The target was a nuclear transport factor 2 family protein from Nocardioides.

Target sequence: MSRSAALRPALSDLVHRYAALGDLRRPAQLAALFTATGELVVPTPPDRLEAHRVLTGPRQIGDHLAVLEELSLTVHQIVGEVYDVPAAGGAPTTATGRVACIANHLTGERNLVWHLHYDDRYVREGGRWLIARRELHIDFIETRQVRRHR

Starting minibinder sequence: MSIKEEFREAVKAGDEEKVEELIELALKNPELREELKHPVHAYMFETYDNGSVPDYVRKFRRSL

Predicted complex (target, then binder):
């Protein structure tokens, strides 16, 4: 089994947990998936769709992610995952990921959809894999008319 | 009522003049800007149309 194949279950769980906690509107638990000095790098649409604004540490990250509490529903669909492990001796303690995501943000009868990718760096600390840096890059945005049934 | 609650009520009511008024007020006051950052972010999702948002929303987003 390759080194990246051996780590994939743990890294994929971390990635899917981030998406699930976001949709559950748990920003403090989301922030806890990062290292103490971890970075979330965010876009500022509509002007800038690339990751550029750095949020460091659980307080800044959690405060930013609290925006999810203003939305009645989000659905983050993880649609692609590629993980790489540096060639090094011993058990790996770092990894990278490129994650494709379709993020749905519902307001009233509208769904604003971000087609995005994450460029991730992961580290292993205290027996756990954590996010050291996550860059959110919006590739394109679409708007859908939707009808919410509840 | 707080400015955050006032903003949410204006959005719910579709009162665009009041929404603009509150955003313009918050642009002048850093404490109010902090209180409205998330409500305005959510409002940006609601008003986003083909790469565009209202000018006062864009201005607010740039001030953060």
């Amino acid at each position: 089994m390759s080194r990246s194949a051996a780590l994939r279950p743990a890294l994929s769980d971390l990635v899917h947990r981030y998406a699930a906690l976001g949709d559950l509107r748990r920003p403090a638990q989301l922030a806890a998936l990062f290292t103490a000095t971890g970075e979330l790098v965010v876009p500022t649409p509509p002007d800038r769709l690339e990751a550029h604004r750095v949020l460091t540490g659980p307080r800044q990250i959690g405060d930013h992610l609290a925006v999810l509490e203003e939305l009645s529903l989000t659905v983050h669909q993880i649609v692609g995952e590629v993980y790489d492990v540096p060639a090094a001796g011993g058990a790996p303690t770092t990894a990278t990921g490129r994650v494709a995501c379709i993020a749905n943000h519902l307001t009233g009868e509208r769904n604003l959809v971000w087609h995005l990718h994450y460029d991730d760096r992961y580290v292993r600390e205290g027996g756990r894999w954590l996010i050291a840096r996550r860059e959110l890059h919006i590739d394109f945005i679409e708007t859908r008319q939707v009808r919410r049934h509840r | 009522m707080s400015i955050k609650e006032e903003f949410r009520e204006a959005v719910k009511a579709g009162d665009e003049e009041k929404v603009e008024e509150l955003i313009e007020l918050a642009l002048k006051n850093p404490e109010l800007r902090e209180e409205l950052k998330h409500p305005v972010h959510a409002y940006m999702f609601e008003t986003y149309d083909n790469g565009s948002v209202p000018d006062y929303v864009r201005k607010f987003r740039r001030s953060l």

All structures and effects described here come from structure prediction, not measurement, and real binding may differ.

The first variant, H38→K in the binder's third helix, was predicted to impair binding. Histidine had hydrogen-bonded to the backbone of target D63 and rested against H64, A66, V67 and E70. Lysine formed a salt bridge with D63 but gave up the backbone bond, H64 and V67, apparently a poor trade in this setting. The starting sequence remained the working design.

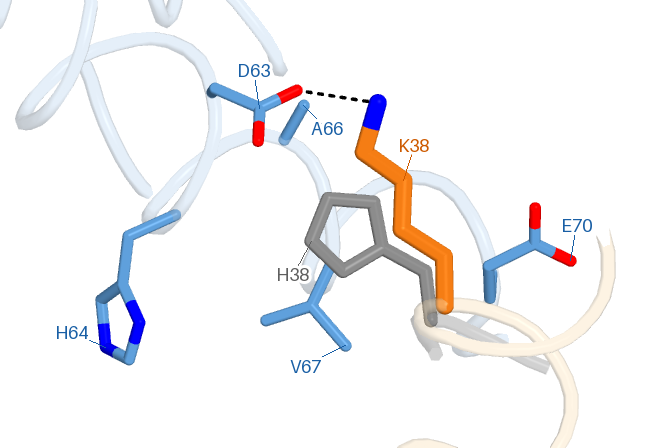
H38→K beside target D63, H64 and V67, with the old side chain gray, the new one orange and target residues blue. Dashes in these pictures mark polar contacts in a single prediction; the text counts only contacts that most of the models share.

With P39→V/H41→L/F45→Y/E46→H, predicted affinity fell. Binder F45 had nestled among target L71, H105, L112 and W114, whereas tyrosine met only P45 and W114, and the binder shifted position. Its added hydroxyl may have suited this largely nonpolar site poorly, though the other substitutions could also have contributed.

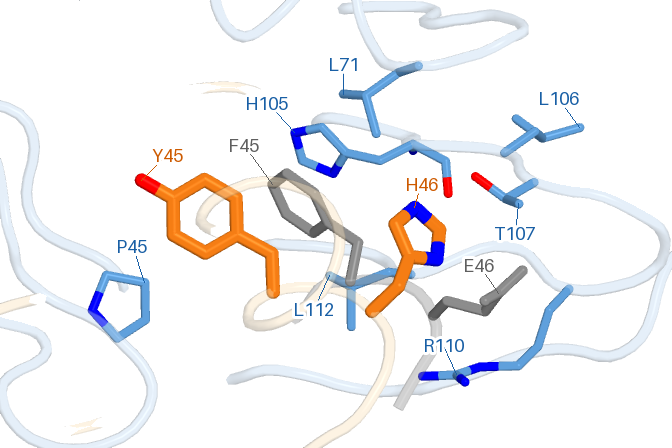
F45→Y and E46→H near target L71, H105, T107 and L112.

R8→E/M44→Q/F45→W/R58→G was predicted to destabilize the complex greatly, and no reliable binding arrangement emerged. Binder R8 and R58 had formed salt bridges with target E70 and D47, which neither replacement could supply. Tryptophan may also have been too bulky for the phenylalanine site.

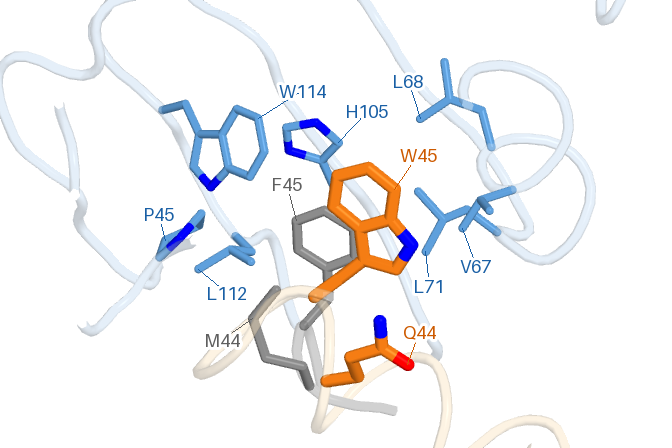
F45→W and M44→Q near target P45, L71 and W114.

Predicted affinity also dropped with E34→K/M44→L/R58→E/R61→Y. In the binder's fourth helix, E58 put a negative charge beside target D47, and Y61 touched T44 but lost arginine's hydrogen bond to the P45 backbone. These costs probably outweighed removing the repulsion between binder E34 and target D63.

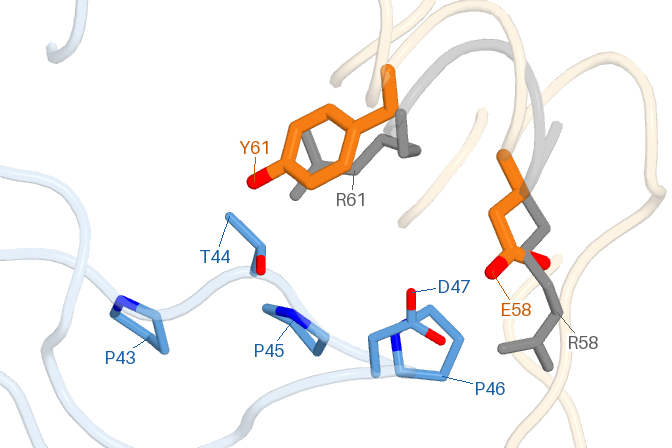
R61→Y and R58→E beside target T44, P45 and D47.

H41→I/Y48→L/R62→Y was predicted to impair binding. In the binder's loop, L48 kept tyrosine's contacts with target P46, L112 and I141 but not its backbone hydrogen bond with R110. Binder Y62 reduced a salt bridge with target D47 to a hydrogen bond, and R61 let go of the target backbone. A new salt bridge from binder D49 to target R110 seemingly could not compensate.

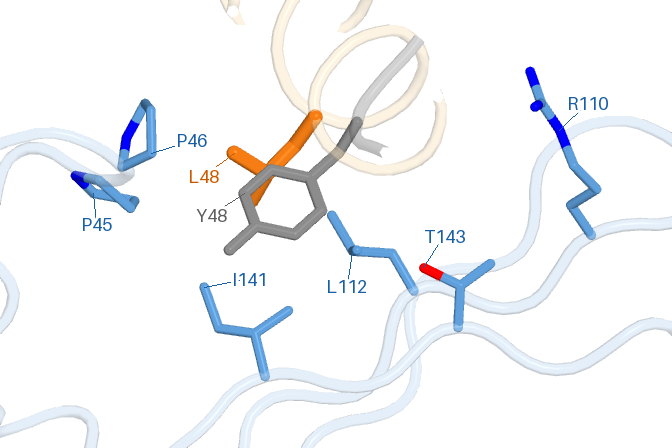
Y48→L among target P46, R110, L112 and I141.

The combination P39→S/E46→D/Y48→Q lowered predicted affinity and left the binder's placement uncertain. Binder P39, E46 and Y48 had lain against target E70, T107 and the nonpolar P46/L112/I141 patch, respectively. Smaller or more polar side chains would plausibly have covered these surfaces less well.

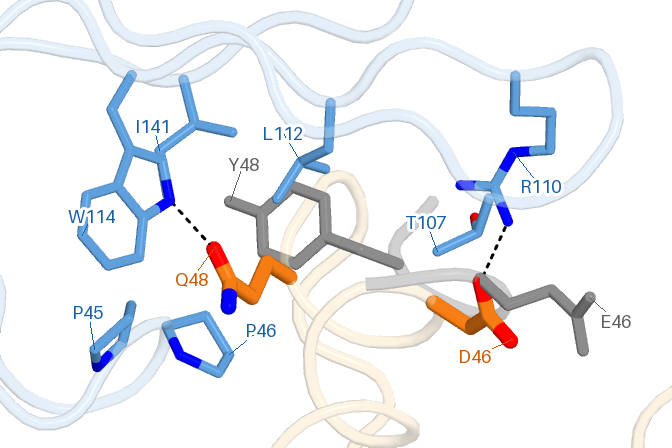
Y48→Q and E46→D near target P46, T107, L112 and I141.

H38→K/H41→M/E46→Q/R61→E was predicted to destabilize the complex, again without a dependable structure. The substitutions could not be judged separately, but binder R61 had donated a hydrogen bond to the target P45 backbone. Glutamate could not do so, and would have brought negative charge toward target D47.

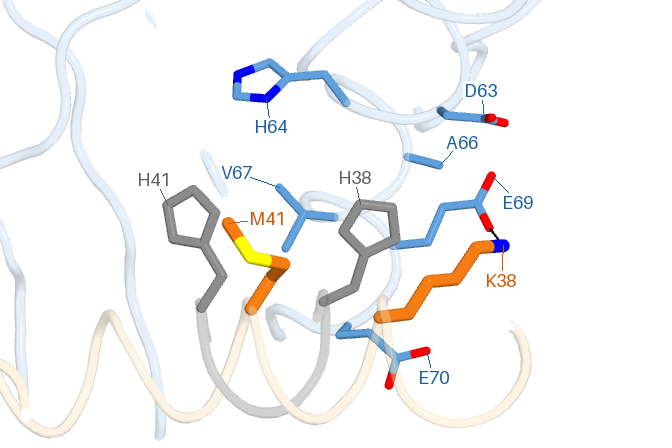
H38→K and H41→M along target D63, V67 and E70.

Predicted affinity declined with H38→N/A42→G/F45→V/Y48→M. Binder N38 retained the bond to the target D63 backbone but covered less of that helix, and G42 only grazed it. Binder V45 no longer reached target W114, nor M48 target I141. Together, the smaller side chains appeared to loosen the fit.

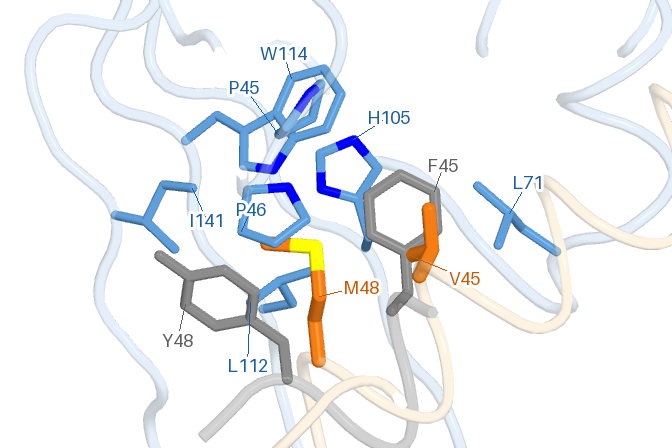
Y48→M and F45→V near target P46, L112, W114 and I141.

K37→A/F45→D/Y48→D/L64→D caused a large fall in predicted affinity, with no trustworthy model of the complex. It removed binder K37's salt bridge with target D63 and replaced both aromatic rings that had covered target L112 with carboxylates. Burying charge against nonpolar residues is costly, which offered a likely explanation.

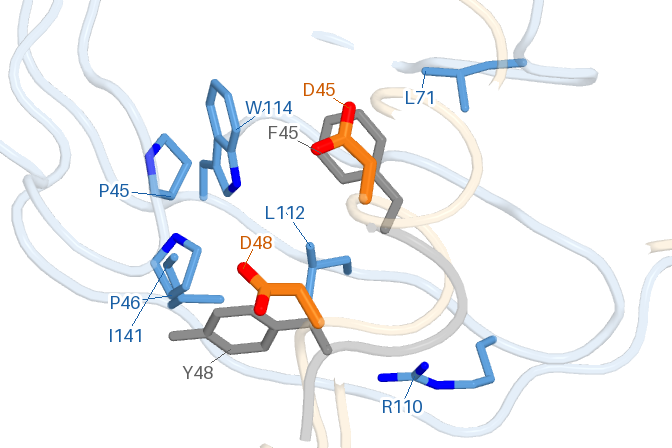
F45→D and Y48→D, overlaid on the earlier design's pose, near target L71, L112 and I141.

On its own, A42→L was predicted to impair binding severely, and the binder found no well-defined position. The alanine, in the binder's third helix, had sat against target E70. There was probably too little room for leucine between the two helices.

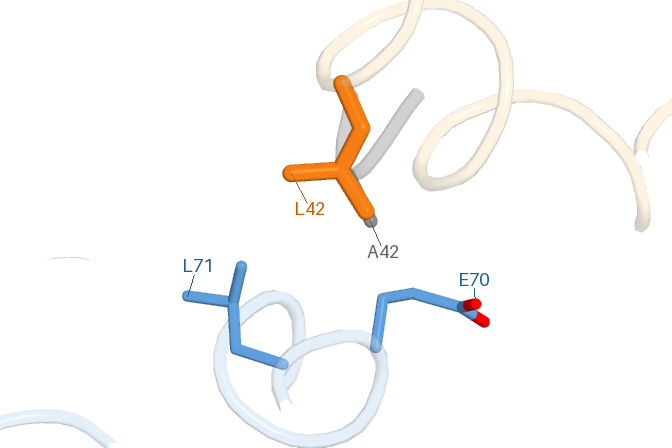
A42→L beside target E70 and L71.

R8→M/H38→Q/R62→M/L64→P was predicted to destabilize the complex strongly and gave no reliable structure. Neutral methionines could not reproduce the salt bridges from binder R8 and R62 to target E70 and D47. The binder's H38 ring was removed too, so the cause could not be isolated.

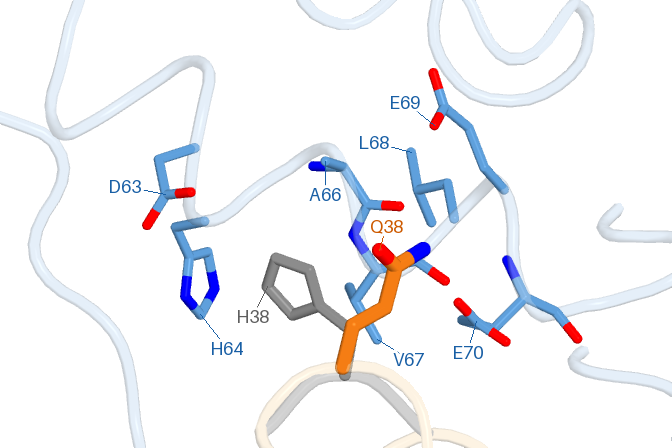
H38→Q, overlaid on the earlier design's pose, near target D63, H64 and V67.

With V53→L, predicted affinity rose. Both side chains, in the binder's fourth helix, touched target P46, and the longer leucine may have settled differently against its ring. Binder H38 gained a further hydrogen bond with target D63, and R61 reached target T44, although R62 lost its salt bridge with target D47. This variant became the working design.

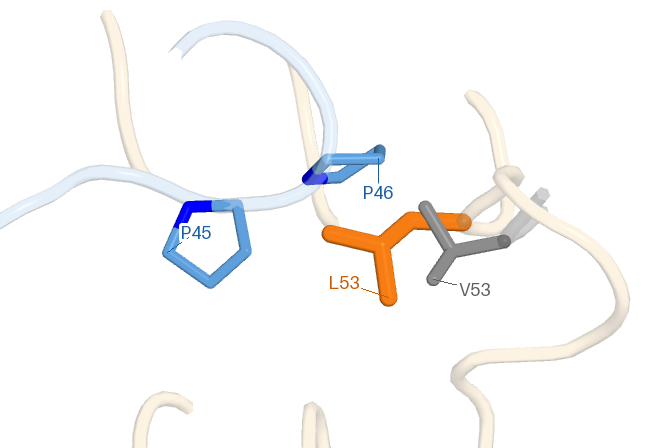
V53→L beside target P45 and P46.

F45→D, made alone in the new working design, sharply reduced predicted affinity and left no credible binding arrangement. The binder's phenylalanine had filled the site lined by target L71, H105, L112 and W114. A short, charged side chain would have left that surface poorly covered while being costly to strip of water.

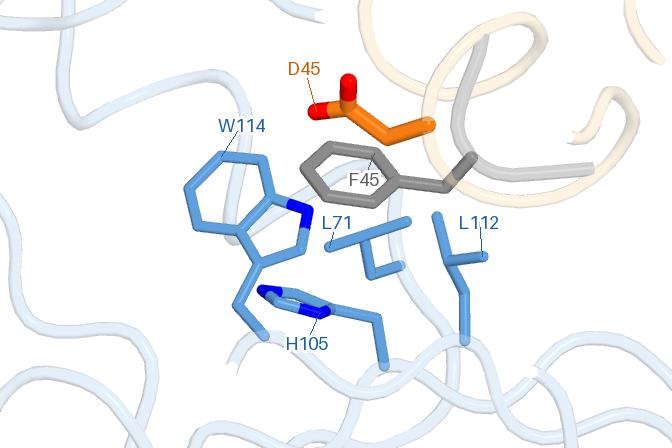
F45→D, overlaid on the earlier design's pose, among target L71, H105, L112 and W114.

H38→K/H41→M/P54→L/R58→L was predicted to stabilize the complex. Binder K38 lost histidine's bonds to target D63 but stayed against A66 and E70, while M41 kept the contact with target V67. Binder L58 exchanged a salt bridge with target D47 for nonpolar contact with P46, which L54 brushed and L53 left. Binder D49 gained a salt bridge with target R110 and a hydrogen bond with T143.

Since H38→K alone had been unfavorable in the starting design, the gain probably depended on the surrounding substitutions. All four were carried into the working design.

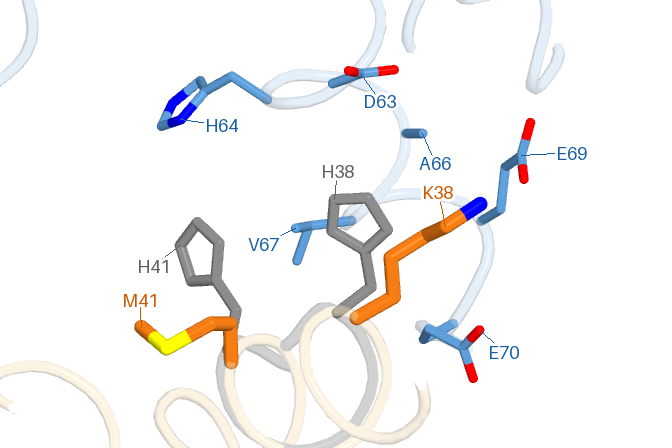
H38→K and H41→M along target A66, V67 and E70.

R61→K was predicted to impair binding greatly, despite preserving the charge. The binder's arginine had touched target T44, hydrogen-bonded to the P45 backbone and paired with D47, whereas lysine merely skimmed T44 and P45. Arginine's broad guanidinium group can serve several partners at once, which the shorter lysine apparently could not.

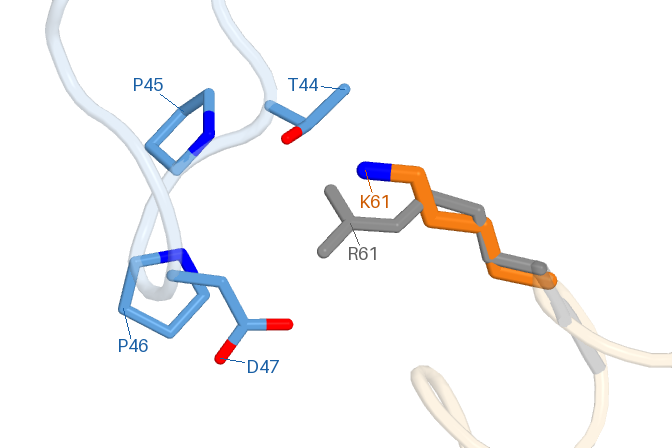
R61→K beside target T44, P45 and D47.

S63→A left predicted affinity essentially unchanged. Neither side chain, near the end of the binder's fourth helix, made lasting contact with the target, so the working design kept its serine.

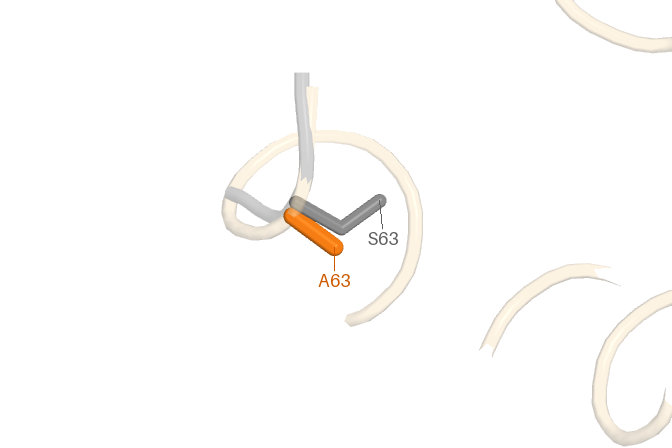
S63→A, with no target residue near enough to be drawn.

E20→K/E31→S/K37→Y was predicted to improve binding. Binder K37 had by then lost steady contact with the target, and tyrosine in its place leaned against target V67. Binder L54 also settled onto target P46. The new aromatic contact was a plausible cause, but positions 20 and 31, though clear of the target, could have acted indirectly. All three substitutions entered the working design.

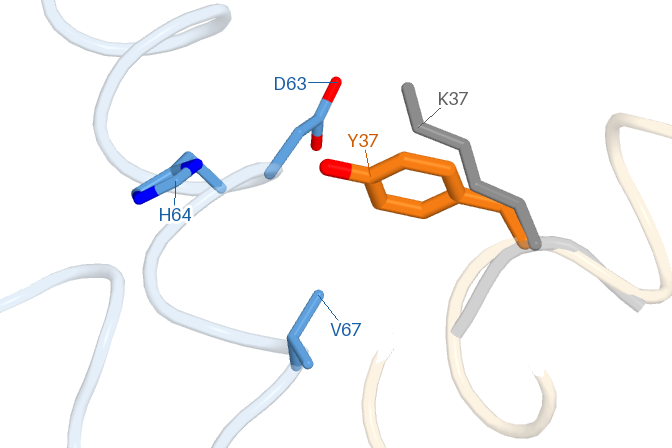
K37→Y near target D63, H64 and V67.

Predicted affinity fell steeply with R61→W. The binder's tryptophan lay against target T44 and P45 but lost both the backbone hydrogen bond and the salt bridge with D47. Even a new hydrogen bond from binder Y37 to target H64 did not offset this, suggesting that arginine's polar interactions mattered more than bulk.

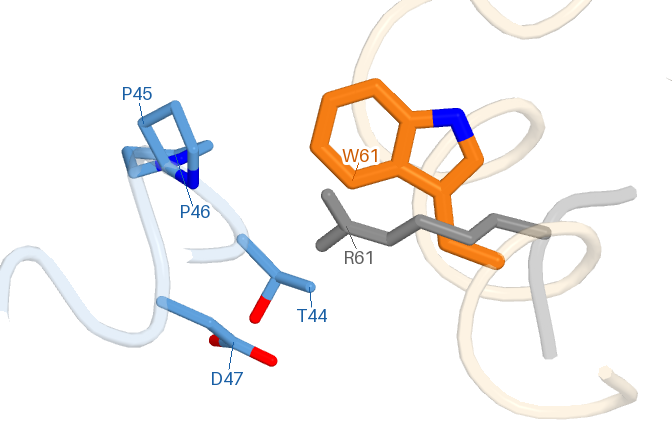
R61→W beside target T44, P45 and D47.

The best design therefore carried E20→K/E31→S/K37→Y/H38→K/H41→M/V53→L/P54→L/R58→L. It had a confidently modelled interface and was predicted to bind far better than the starting design.

Final sequence: MSIKEEFREAVKAGDEEKVKELIELALKNPSLREELYKPVMAYMFETYDNGSLLDYVLKFRRSL

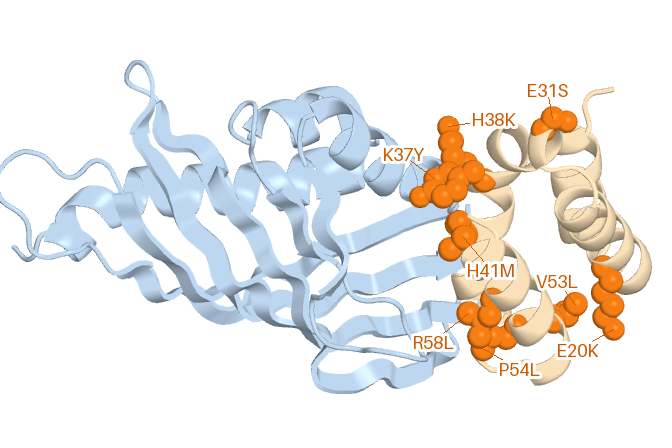
The final complex, with the target pale blue, the binder pale orange and side chains that differ from the start as orange spheres.

For this target, the predictions most clearly favored three binder residues: phenylalanine at 45 among target L71, H105, L112 and W114, a small alanine at 42 against target E70, and arginine at 61 linking the target's P45 backbone and D47. They argued against negative charge at 45, a bulky side chain at 42, and lysine or tryptophan at 61.

Other preferences rested mostly on combined substitutions and were less certain. Binder Y48 covered target P46, L112 and I141, with E46 and D49 securing the adjacent R110. Along the target's helix, the predictions favored binder Y37 and M41 over V67, and positive charge from binder R8 and K38 beside E70 and E69, although K38 suited only some backgrounds. In the binder's fourth helix they favored leucines at 53, 54 and 58, the last two covering target P46, and disfavored acidic side chains near target D47.